The target is a DUF6572 domain-containing protein from Motilimonas, and the sequence used here may be just one domain of it.

Target sequence: MSIEQIDQIDLISIDQANETLVLTILDTLPWDDEDVHLFALQCKINKYLDFIKTGEVYQAEPEAQGMRMAIELICKYRPHQAATEFLAKVETMLYDDTRVKFNYGPNLSTGYLDADS

The starting design, a 73-residue minibinder: NSSPLSAEEFLKRLSEYKMIISRIASKAGEGNEREAIDEIKQMMLEEPESEEMLKVFEELLNKHFPNYKFRIF

In silico complex, binder last:
């Protein structure tokens, strides 16, 4: 799995107690080529949204009917300012347009890794 | 490398995953379930795995975390 596989969902997690289905993007890329990285993220996010909007998510997980939907982006490496601004806009637009919650950041238990020290 | 894993290498990777998932499941039993899920997500960030191994990993996760359901692609 990799963000470079823009046609692929990486992980589905269902938290049954909270009735929430989370679609996770696992972003393993460093930020040395930010424009290429952001384009790949945009394509991957659009694939995730289409998976929800077309109802494909319910074909994969029939028990998801009636659940809340969230997309989470977990970045291995810390994004730069431009990428952070892009992701903040995605968060607002997704919720306003589709009521899908979009979260982004590091793995909260681990934090970001250093790509180039 | 794109070469298929030998049977020995496959069993070693499987044993490593079983040990790791068992440790993480112990954390979930201690009331640290969210931290355990975060550790699983971190493993997935760090491990490029064959489709065969990802399927085994998925089955182990679902066995050890009955309050969750995972699907790995």
């Amino acid at each position: 799995m990799s963000i470079e596989q823009i046609d692929q969902i990486d992980l589905i997690s269902i938290d049954q107690a909270n009735e929430t289905l989370v679609l996770t993007i696992l972003d393993t890329l460093p930020w040395d080529d930010e424009d290429v990285h952001l384009f790949a993220l945009q394509c991957k996010i659009n694939k995730y949204l289409d998976f929800i909007k077309t109802g494909e998510v319910y074909q994969a997980e029939p028990e998801a009917q009636g659940m809340r939907m969230a997309i989470e982006l977990i970045c291995k490496y810390r994004p730069h300012q431009a990428a952070t601004e892009f992701l903040a806009k995605v968060e607002t637009m997704l919720y306003d347009d589709t009521r899908v919650k979009f979260n982004y950041g590091p793995n909260l238990s681990t934090g970001y890794l250093d790509a180039d020290s | 490398n794109s070469s298929p894993l030998s049977a020995e290498e496959f069993l070693k990777r499987l044993s490593e995953y079983k040990m790791i998932i068992s440790r993480i499941a112990s954390k979930a039993g201690e009331g640290n379930e969210r931290e355990a899920i975060d550790e699983i997500k971190q493993m997935m960030l760090e491990e490029p795995e064959s489709e065969e191994m990802l399927k085994v990993f998925e089955e182990l996760l679902n066995k050890h975390f009955p309050n969750y359901k995972f699907r790995i692609f």

The site centres on the target's strands, including Leu11 to Asp15, and the loops and helices beside them. The binder's strand, Tyr68 to Arg71, pairs with the target through backbone hydrogen bonds at Ile12 and Ile14, near its acidic Glu61 and Glu63. The binder's second helix lies across the target's hydrophobic Leu11, Leu26 and Ile74.

Every structure and every change in binding described here comes from computation, not experiment. Each mutant is built on and compared with the template, meaning the best design so far.

## Three arginines and a tryptophan

What happens when the starting design receives D38R, L45R, K69R and F73W? The mutant is predicted to bind worse. Arg38 gives up the aspartate's hydrogen bonds to the target's Asn107 and Ser109, and Arg69 keeps a salt bridge to the target's Glu63 but loses Glu61. Trp73 reaches further, to the target's Phe51 and Ala60, while Arg45 adds hydrogen bonds to the target backbone. Placing that charge against the target's Leu26 and Ile74 may be costly, but no substitution can be singled out.

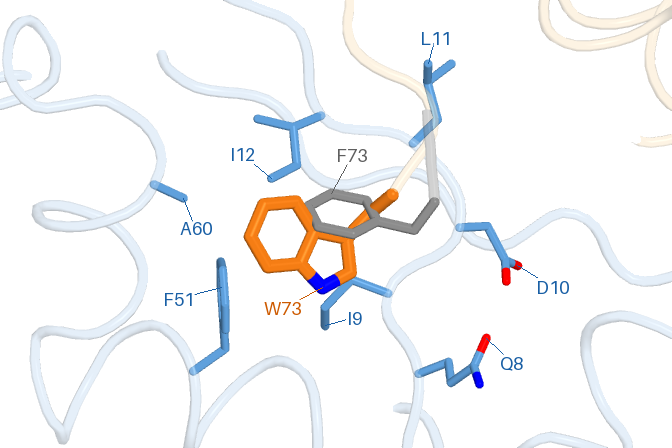
F73W beside the target's Ile9, Ile12, Phe51 and Ala60, with the old side chain gray, the new one orange and target residues blue. Dashes in these pictures mark polar contacts in a single prediction; the text follows the consensus of the predictions, so the two can differ.

## Helix, strand and tail

How does the binder respond to Q42H, K69F, F70M and F73S? The predicted loss is large, and the binder shifts on the target. His42 still rests on the target's Thr110, but Phe69 cannot form the lysine's salt bridges, and its backbone pairs with the target's Ile12 instead of Ile14. Met70 lies against the target's Leu11 rather than Ser13, and little Ser73 makes no lasting contact. The strand appears to have slipped out of register. The starting design remains the template.

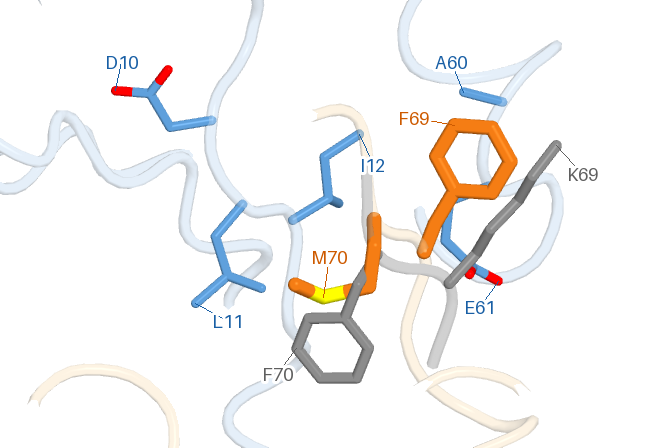
K69F and F70M near the target's Leu11, Ile12 and Glu61, with the old binder laid onto the new pose.

## The loop after the second helix

Does P48A make a difference? It does: the predicted effect is positive. Pro48 has no persistent contact, and Ala48 only grazes the target's Thr28. Nearby, however, the binder's Leu45 now packs against the target's Lys76 and its Glu46 forms a salt bridge with that lysine, while Asp38 and Met44 lose some contacts. Removing the rigid proline may let the end of the helix settle differently. P48A is carried forward.

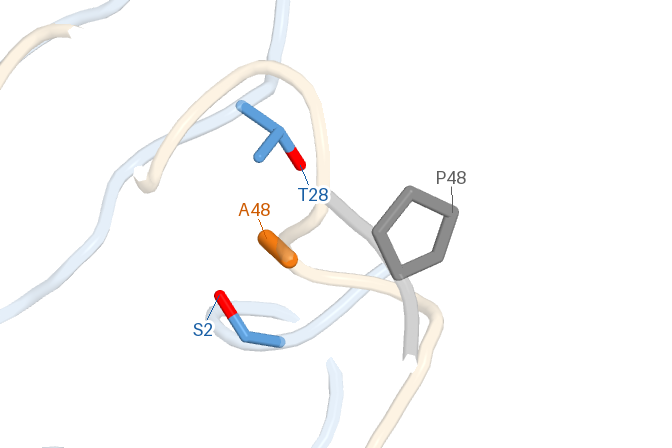
P48A with the target's Ser2 and Thr28.

## One base for another

Can lysine stand in for the strand's arginine, as R71K? Predicted binding is about the same. Lys71 keeps the backbone pairing with the target's Ile12 and packs against it, but lacks the arginine's hydrogen bond to Ala60 and salt bridge to Glu61. The binder's Lys69 also lets go of the target's Glu63. These side-chain links seem dispensable here, and the template keeps Arg71.

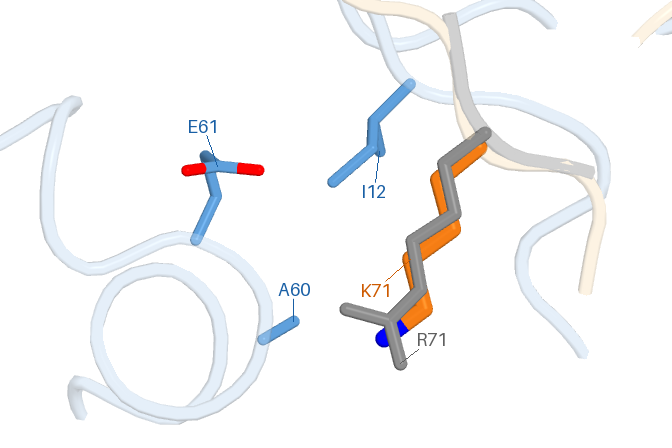
R71K among the target's Ile12, Ala60 and Glu61.

## A hydroxyl on the strand

What does Y68F do? No real change in binding is predicted. Phenylalanine lies against the target's Asp15 just as tyrosine does, so the hydroxyl appears to add little. The template is unchanged.

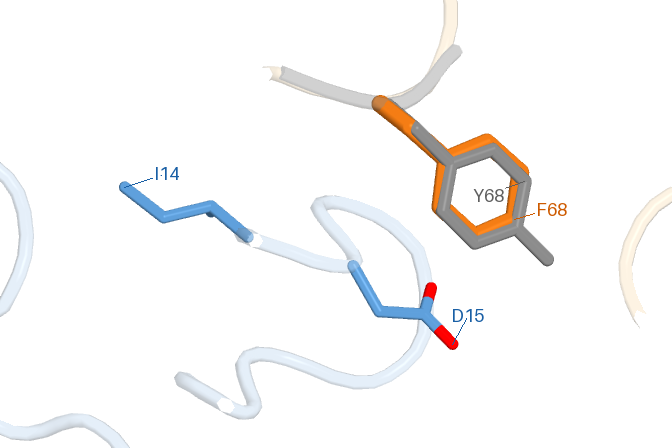
Y68F next to the target's Ile14 and Asp15.

## Charges and a ring

What comes of combining E46D, E49Y, K69R and F70V? This mutant is expected to be a much weaker binder. The shorter Asp46 loses the salt bridge to the target's Lys76, and Val70 only skims the strand where phenylalanine packed against the target's Ser13. Arg69 bridges to the target's Glu61 but not Glu63. Tyr49 gains packing and a hydrogen bond at the target's Met1, which evidently does not compensate. Any of the substitutions could contribute, and none is kept.

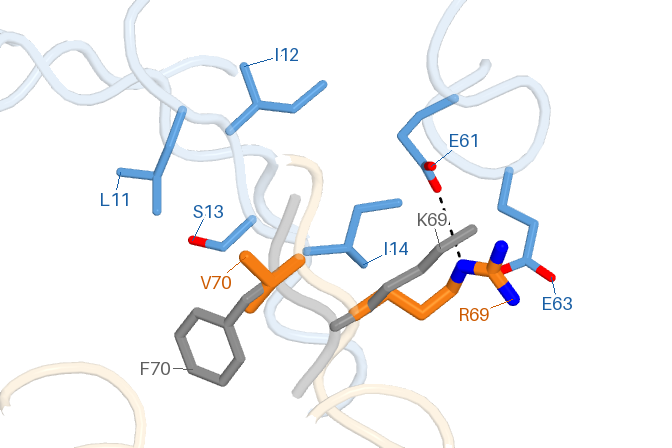
K69R and F70V along the target's Leu11 to Ile14, with Glu61 and Glu63.

## An acid becomes an amide

Does the charge removed by E39Q matter? The predicted effect is neutral. Glu39, on the second helix, packs against the target's Thr110 without forming a salt bridge, and Gln39 touches it more lightly. The contact seems peripheral, and Glu39 stays.

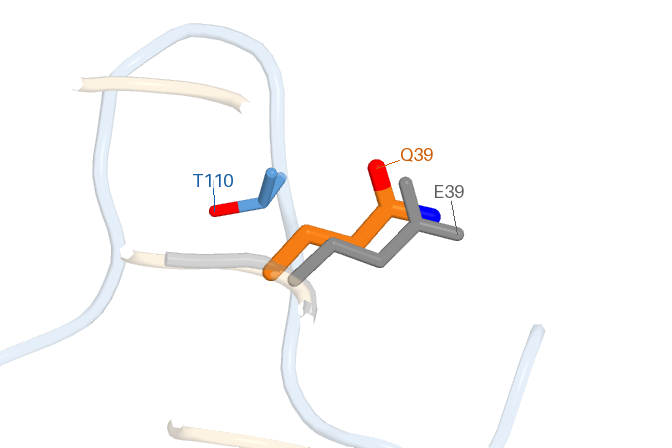
E39Q beside the target's Thr110.

## Glycine in the loop

What if position 48 shrinks further, with A48G? The mutant is predicted to bind more weakly. Gly48 loses the light touch on the target's Thr28 and the binder moves. Its Lys41 parts from the target's Leu11 and Glu72, while its first helix meets the target's Ile74 and Lys76. Alanine outperforms both proline and glycine, perhaps because this loop needs some freedom but not too much. Ala48 stays.

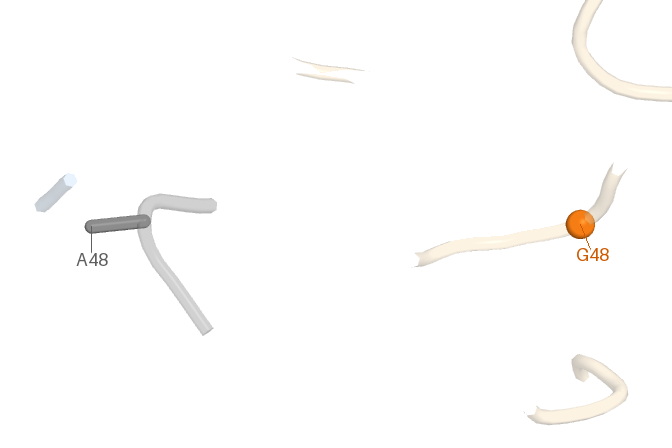
A48G, with the old binder laid onto the new pose and no target residue near enough to draw.

## Scattered positions

How do G29S, Q42R, Y68F and I72V fare together? They bring a predicted gain, which the contacts do not explain. Ser29, in a loop, makes no lasting contact. Arg42 trades the glutamine's hydrogen bond to the backbone of the target's Cys75 for a brush with Ile74, and Val72 touches the target's Leu11 less than isoleucine does. Phe68 still lies on the target's Asp15. Since Y68F alone was neutral, the benefit probably involves the others. All four enter the template.

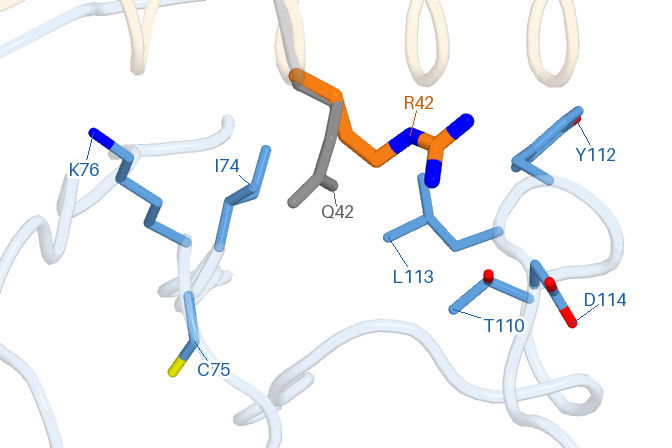
Q42R near the target's Ile74, Cys75, Lys76 and Thr110.

## Either end of the strand

What follows from N67G and F73P? The mutant is predicted to bind more tightly. In the template, Asn67 only grazes the target's Ile14 and Gln16, whereas Gly67 restores a backbone hydrogen bond with Gln16 that the starting design had. Pro73 loses the backbone bonds to the target's Gln8 and Asp10, yet still packs against Ile9 and Ile12. Glycine may ease the turn into the strand, and proline may steady the tail, but their effects are not separated. Both are carried forward.

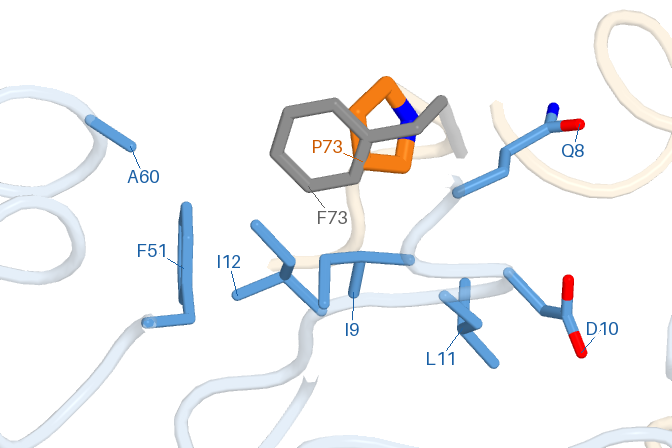
F73P with the target's Gln8, Ile9, Asp10 and Ile12.

## Leucine on the second helix

Lys41 lies against hydrophobic residues, so how does K41L do? The predicted effect is negative. Leucine keeps the packing on the target's Leu11 and Ile74 but cannot form the salt bridge to Glu72. The binder's Arg34 also loses the salt bridge it has by now formed with the target's Asp15, and extra packing by Met44 and Leu45 does not make up the difference. Lysine probably suits this spot because its chain covers the hydrophobic patch while its charged tip reaches the acid. It is retained.

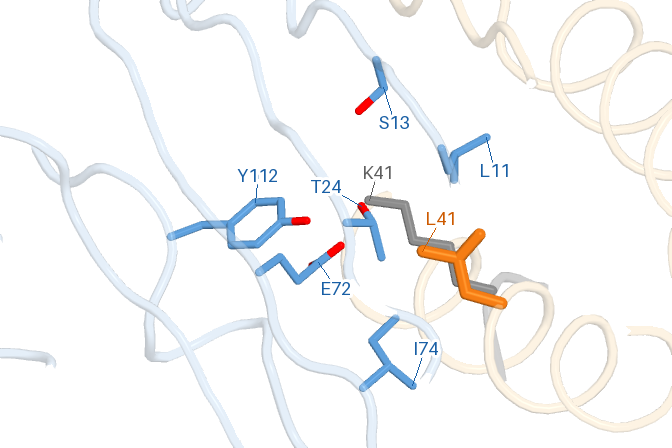
K41L among the target's Leu11, Glu72 and Ile74.

## The first helix

Do A7P and K27E affect the interface? Predicted binding hardly moves. Neither position holds a contact with the target before or after, although the binder's Asp38 loses its packing on the target's Leu108. A proline near the helix start and a reversed charge seem tolerated, but are not adopted.

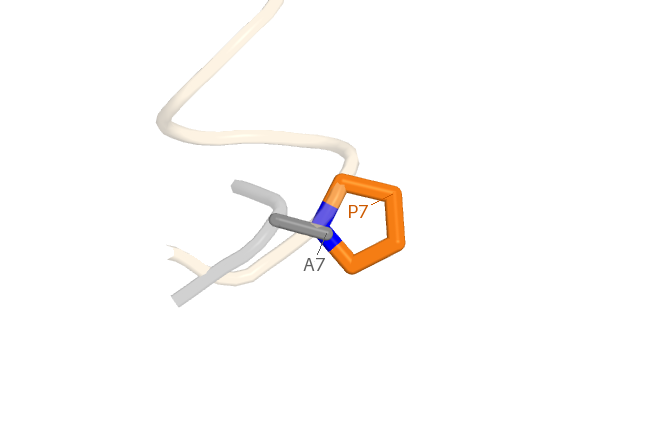
A7P, with no target residue near enough to draw.

## An acid added, an acid removed

What about S3E, near the N-terminus, with E52Q in the third helix? The mutant is expected to bind about as well as the template. Neither position engages the target in either form, which probably explains why moving the charge does so little. The template stands.

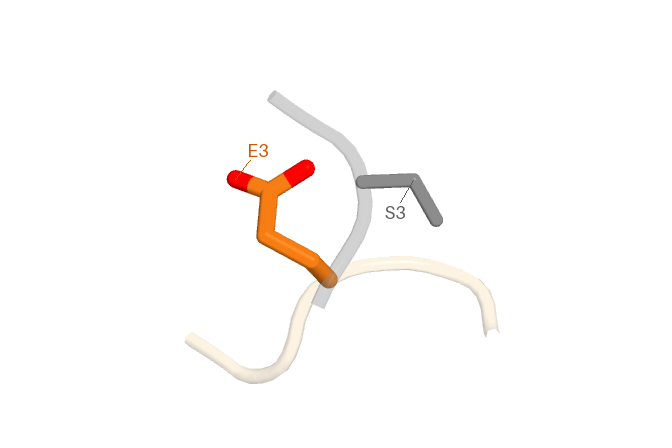
S3E, with no target residue close enough to show.

## Proline and a longer amide

Does A7P behave differently alongside N32Q? Again, neither gain nor loss is predicted. Pro7 and the loop residue Gln32 make no sustained contact with the target, like the residues they replace. Neither is kept.

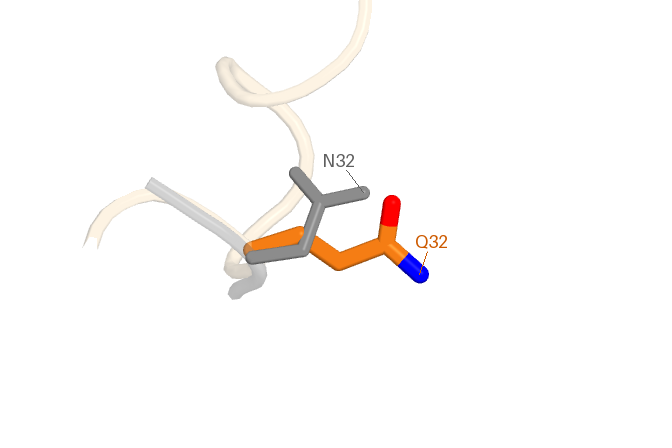
N32Q, with no target residue within drawing range.

## Arginine on the helix, leucine on the strand

What is the effect of A36R with F68L? Binding is predicted to be far worse. Position 36 has no lasting target contact either way, and Leu68 still meets the target's Asp15. Around them, however, the binder's Arg34 loses its salt bridge to Asp15, Gly67 its backbone bond to the target's Gln16, and Asp38 its packing on the target's Leu108. A flat ring at 68, whether tyrosine or phenylalanine, may support this corner better than leucine, or the bulky Arg36 may disturb the binder's fold. The template keeps Ala36 and Phe68.

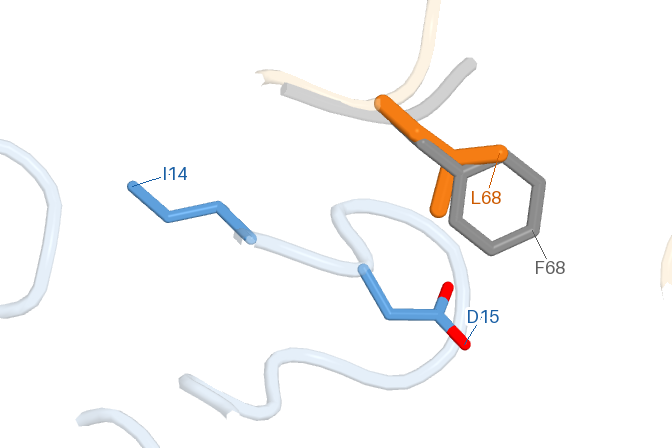
F68L beside the target's Ile14 and Asp15.

## Charges along the second helix

How does the helix take R34V, R42E, L45D and E46A? The predicted loss is large, and the mutant cannot be placed on the target with any confidence, so its contacts are unknown. In the template, Arg34 and Glu46 bridge to the target's Asp15 and Lys76, which valine and alanine cannot do. Asp45 would put a charge where leucine covers the target's Leu26 and Ile74, and Glu42 reverses a charge nearby. The damage may well be shared, and all four are discarded.

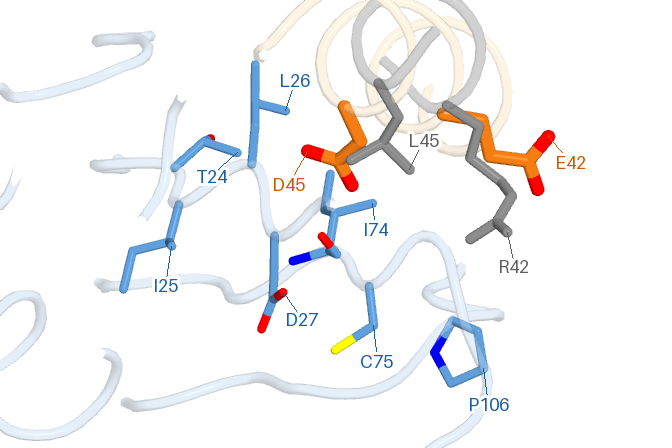
L45D and R42E near the target's Leu26, Ile74 and Cys75, with the mutant laid onto the template's pose.

## A charge reversal

Asp38 sits near the target's like-charged Glu72, so what does D38R do, paired with N32Q? Binding is predicted to stay level. Arg38 removes the like-charge pairing but only grazes Glu72, and it gives up packing on the target's Leu108 and Ser109 and a hydrogen bond to the Ser109 backbone. Gln32 again makes no lasting contact. Relief and loss may cancel, and the template is unchanged.

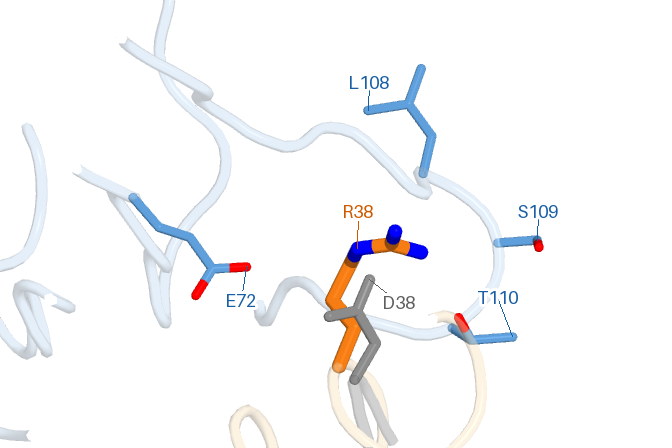
D38R with the target's Glu72, Leu108, Ser109 and Thr110.

## Two hydrophobic substitutions

What do I37F and K69L bring? The mutant is predicted to bind much more weakly. Leu69 keeps the backbone pairing with the target's Ile14 and packs against it, but loses the salt bridge to Glu63. Phe37, on the second helix, has no steady hold on the target, yet the binder's neighbouring Arg34 and Lys41 lose the target's Asp15 and Leu11 respectively. Both the missing charge and crowding by the new ring are plausible causes. Neither substitution is kept.

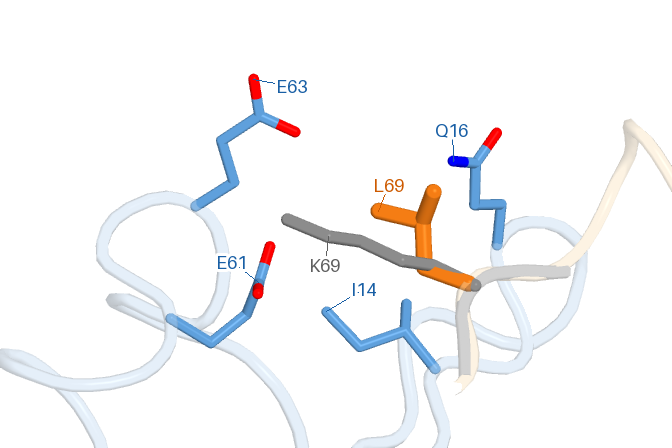
K69L near the target's Ile14, Glu61 and Glu63.

## Two loop positions

Do N32R and E49D change anything? The predicted effect is negligible. Arg32 is no more engaged with the target than the asparagine, and Asp49 brushes the target's Met1 just as glutamate does. Both seem to lie outside the working interface, and the template stays as it is.

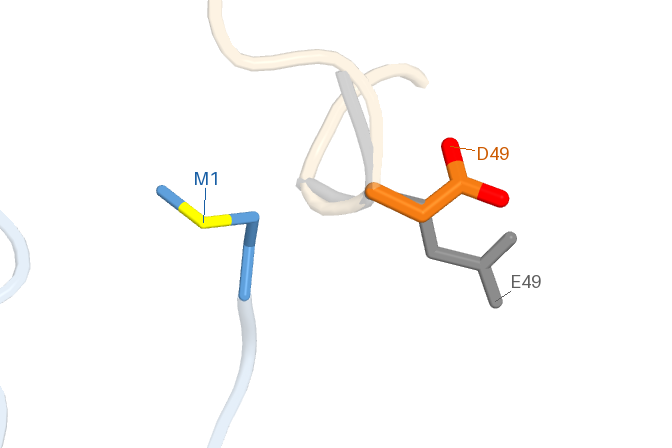
E49D beside the target's Met1.

## What this target wants

The best design carries G29S, Q42R, P48A, N67G, Y68F, I72V and F73P. It is predicted to bind far better than the starting design, with a confidently modelled interface.

Its sequence: NSSPLSAEEFLKRLSEYKMIISRIASKASEGNEREAIDEIKRMMLEEAESEEMLKVFEELLNKHFPGFKFRVP

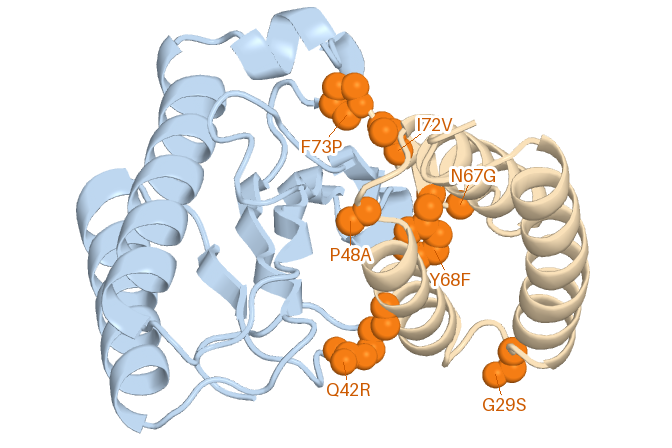
The whole final complex, with the target pale blue, the binder pale orange and side chains that differ from the start as orange spheres.

The predictions favor a binder strand paired with the target's backbone, from Gly67 at Gln16 through Lys69 at Ile14 to Arg71 at Ile12. They accept tyrosine or phenylalanine at 68 and arginine or lysine at 71. Lys69, facing the target's Glu61 and Glu63, and Phe70, on its Ser13, look worth keeping: every mutant replacing them is predicted to bind worse, though always alongside other substitutions. At 73, proline is enough to cover the target's Ile9 and Ile12.

On the second helix, the predictions favor hydrophobic packing bordered by complementary charges. The binder's Met44 and Leu45 cover the target's Leu11, Leu26 and Ile74, while its Arg34, Lys41 and Glu46 pair with the target's Asp15, Glu72 and Lys76. The clearest evidence, from single substitutions, supports lysine over leucine at 41 and alanine over proline or glycine at 48.

With less certainty, the predictions argue against a charge at 45, leucine at 68 and bulkier side chains at 36 or 37. Substitutions at binder positions 3, 7, 27, 32 and 52, which make no lasting contact with the target, offer no predicted gain.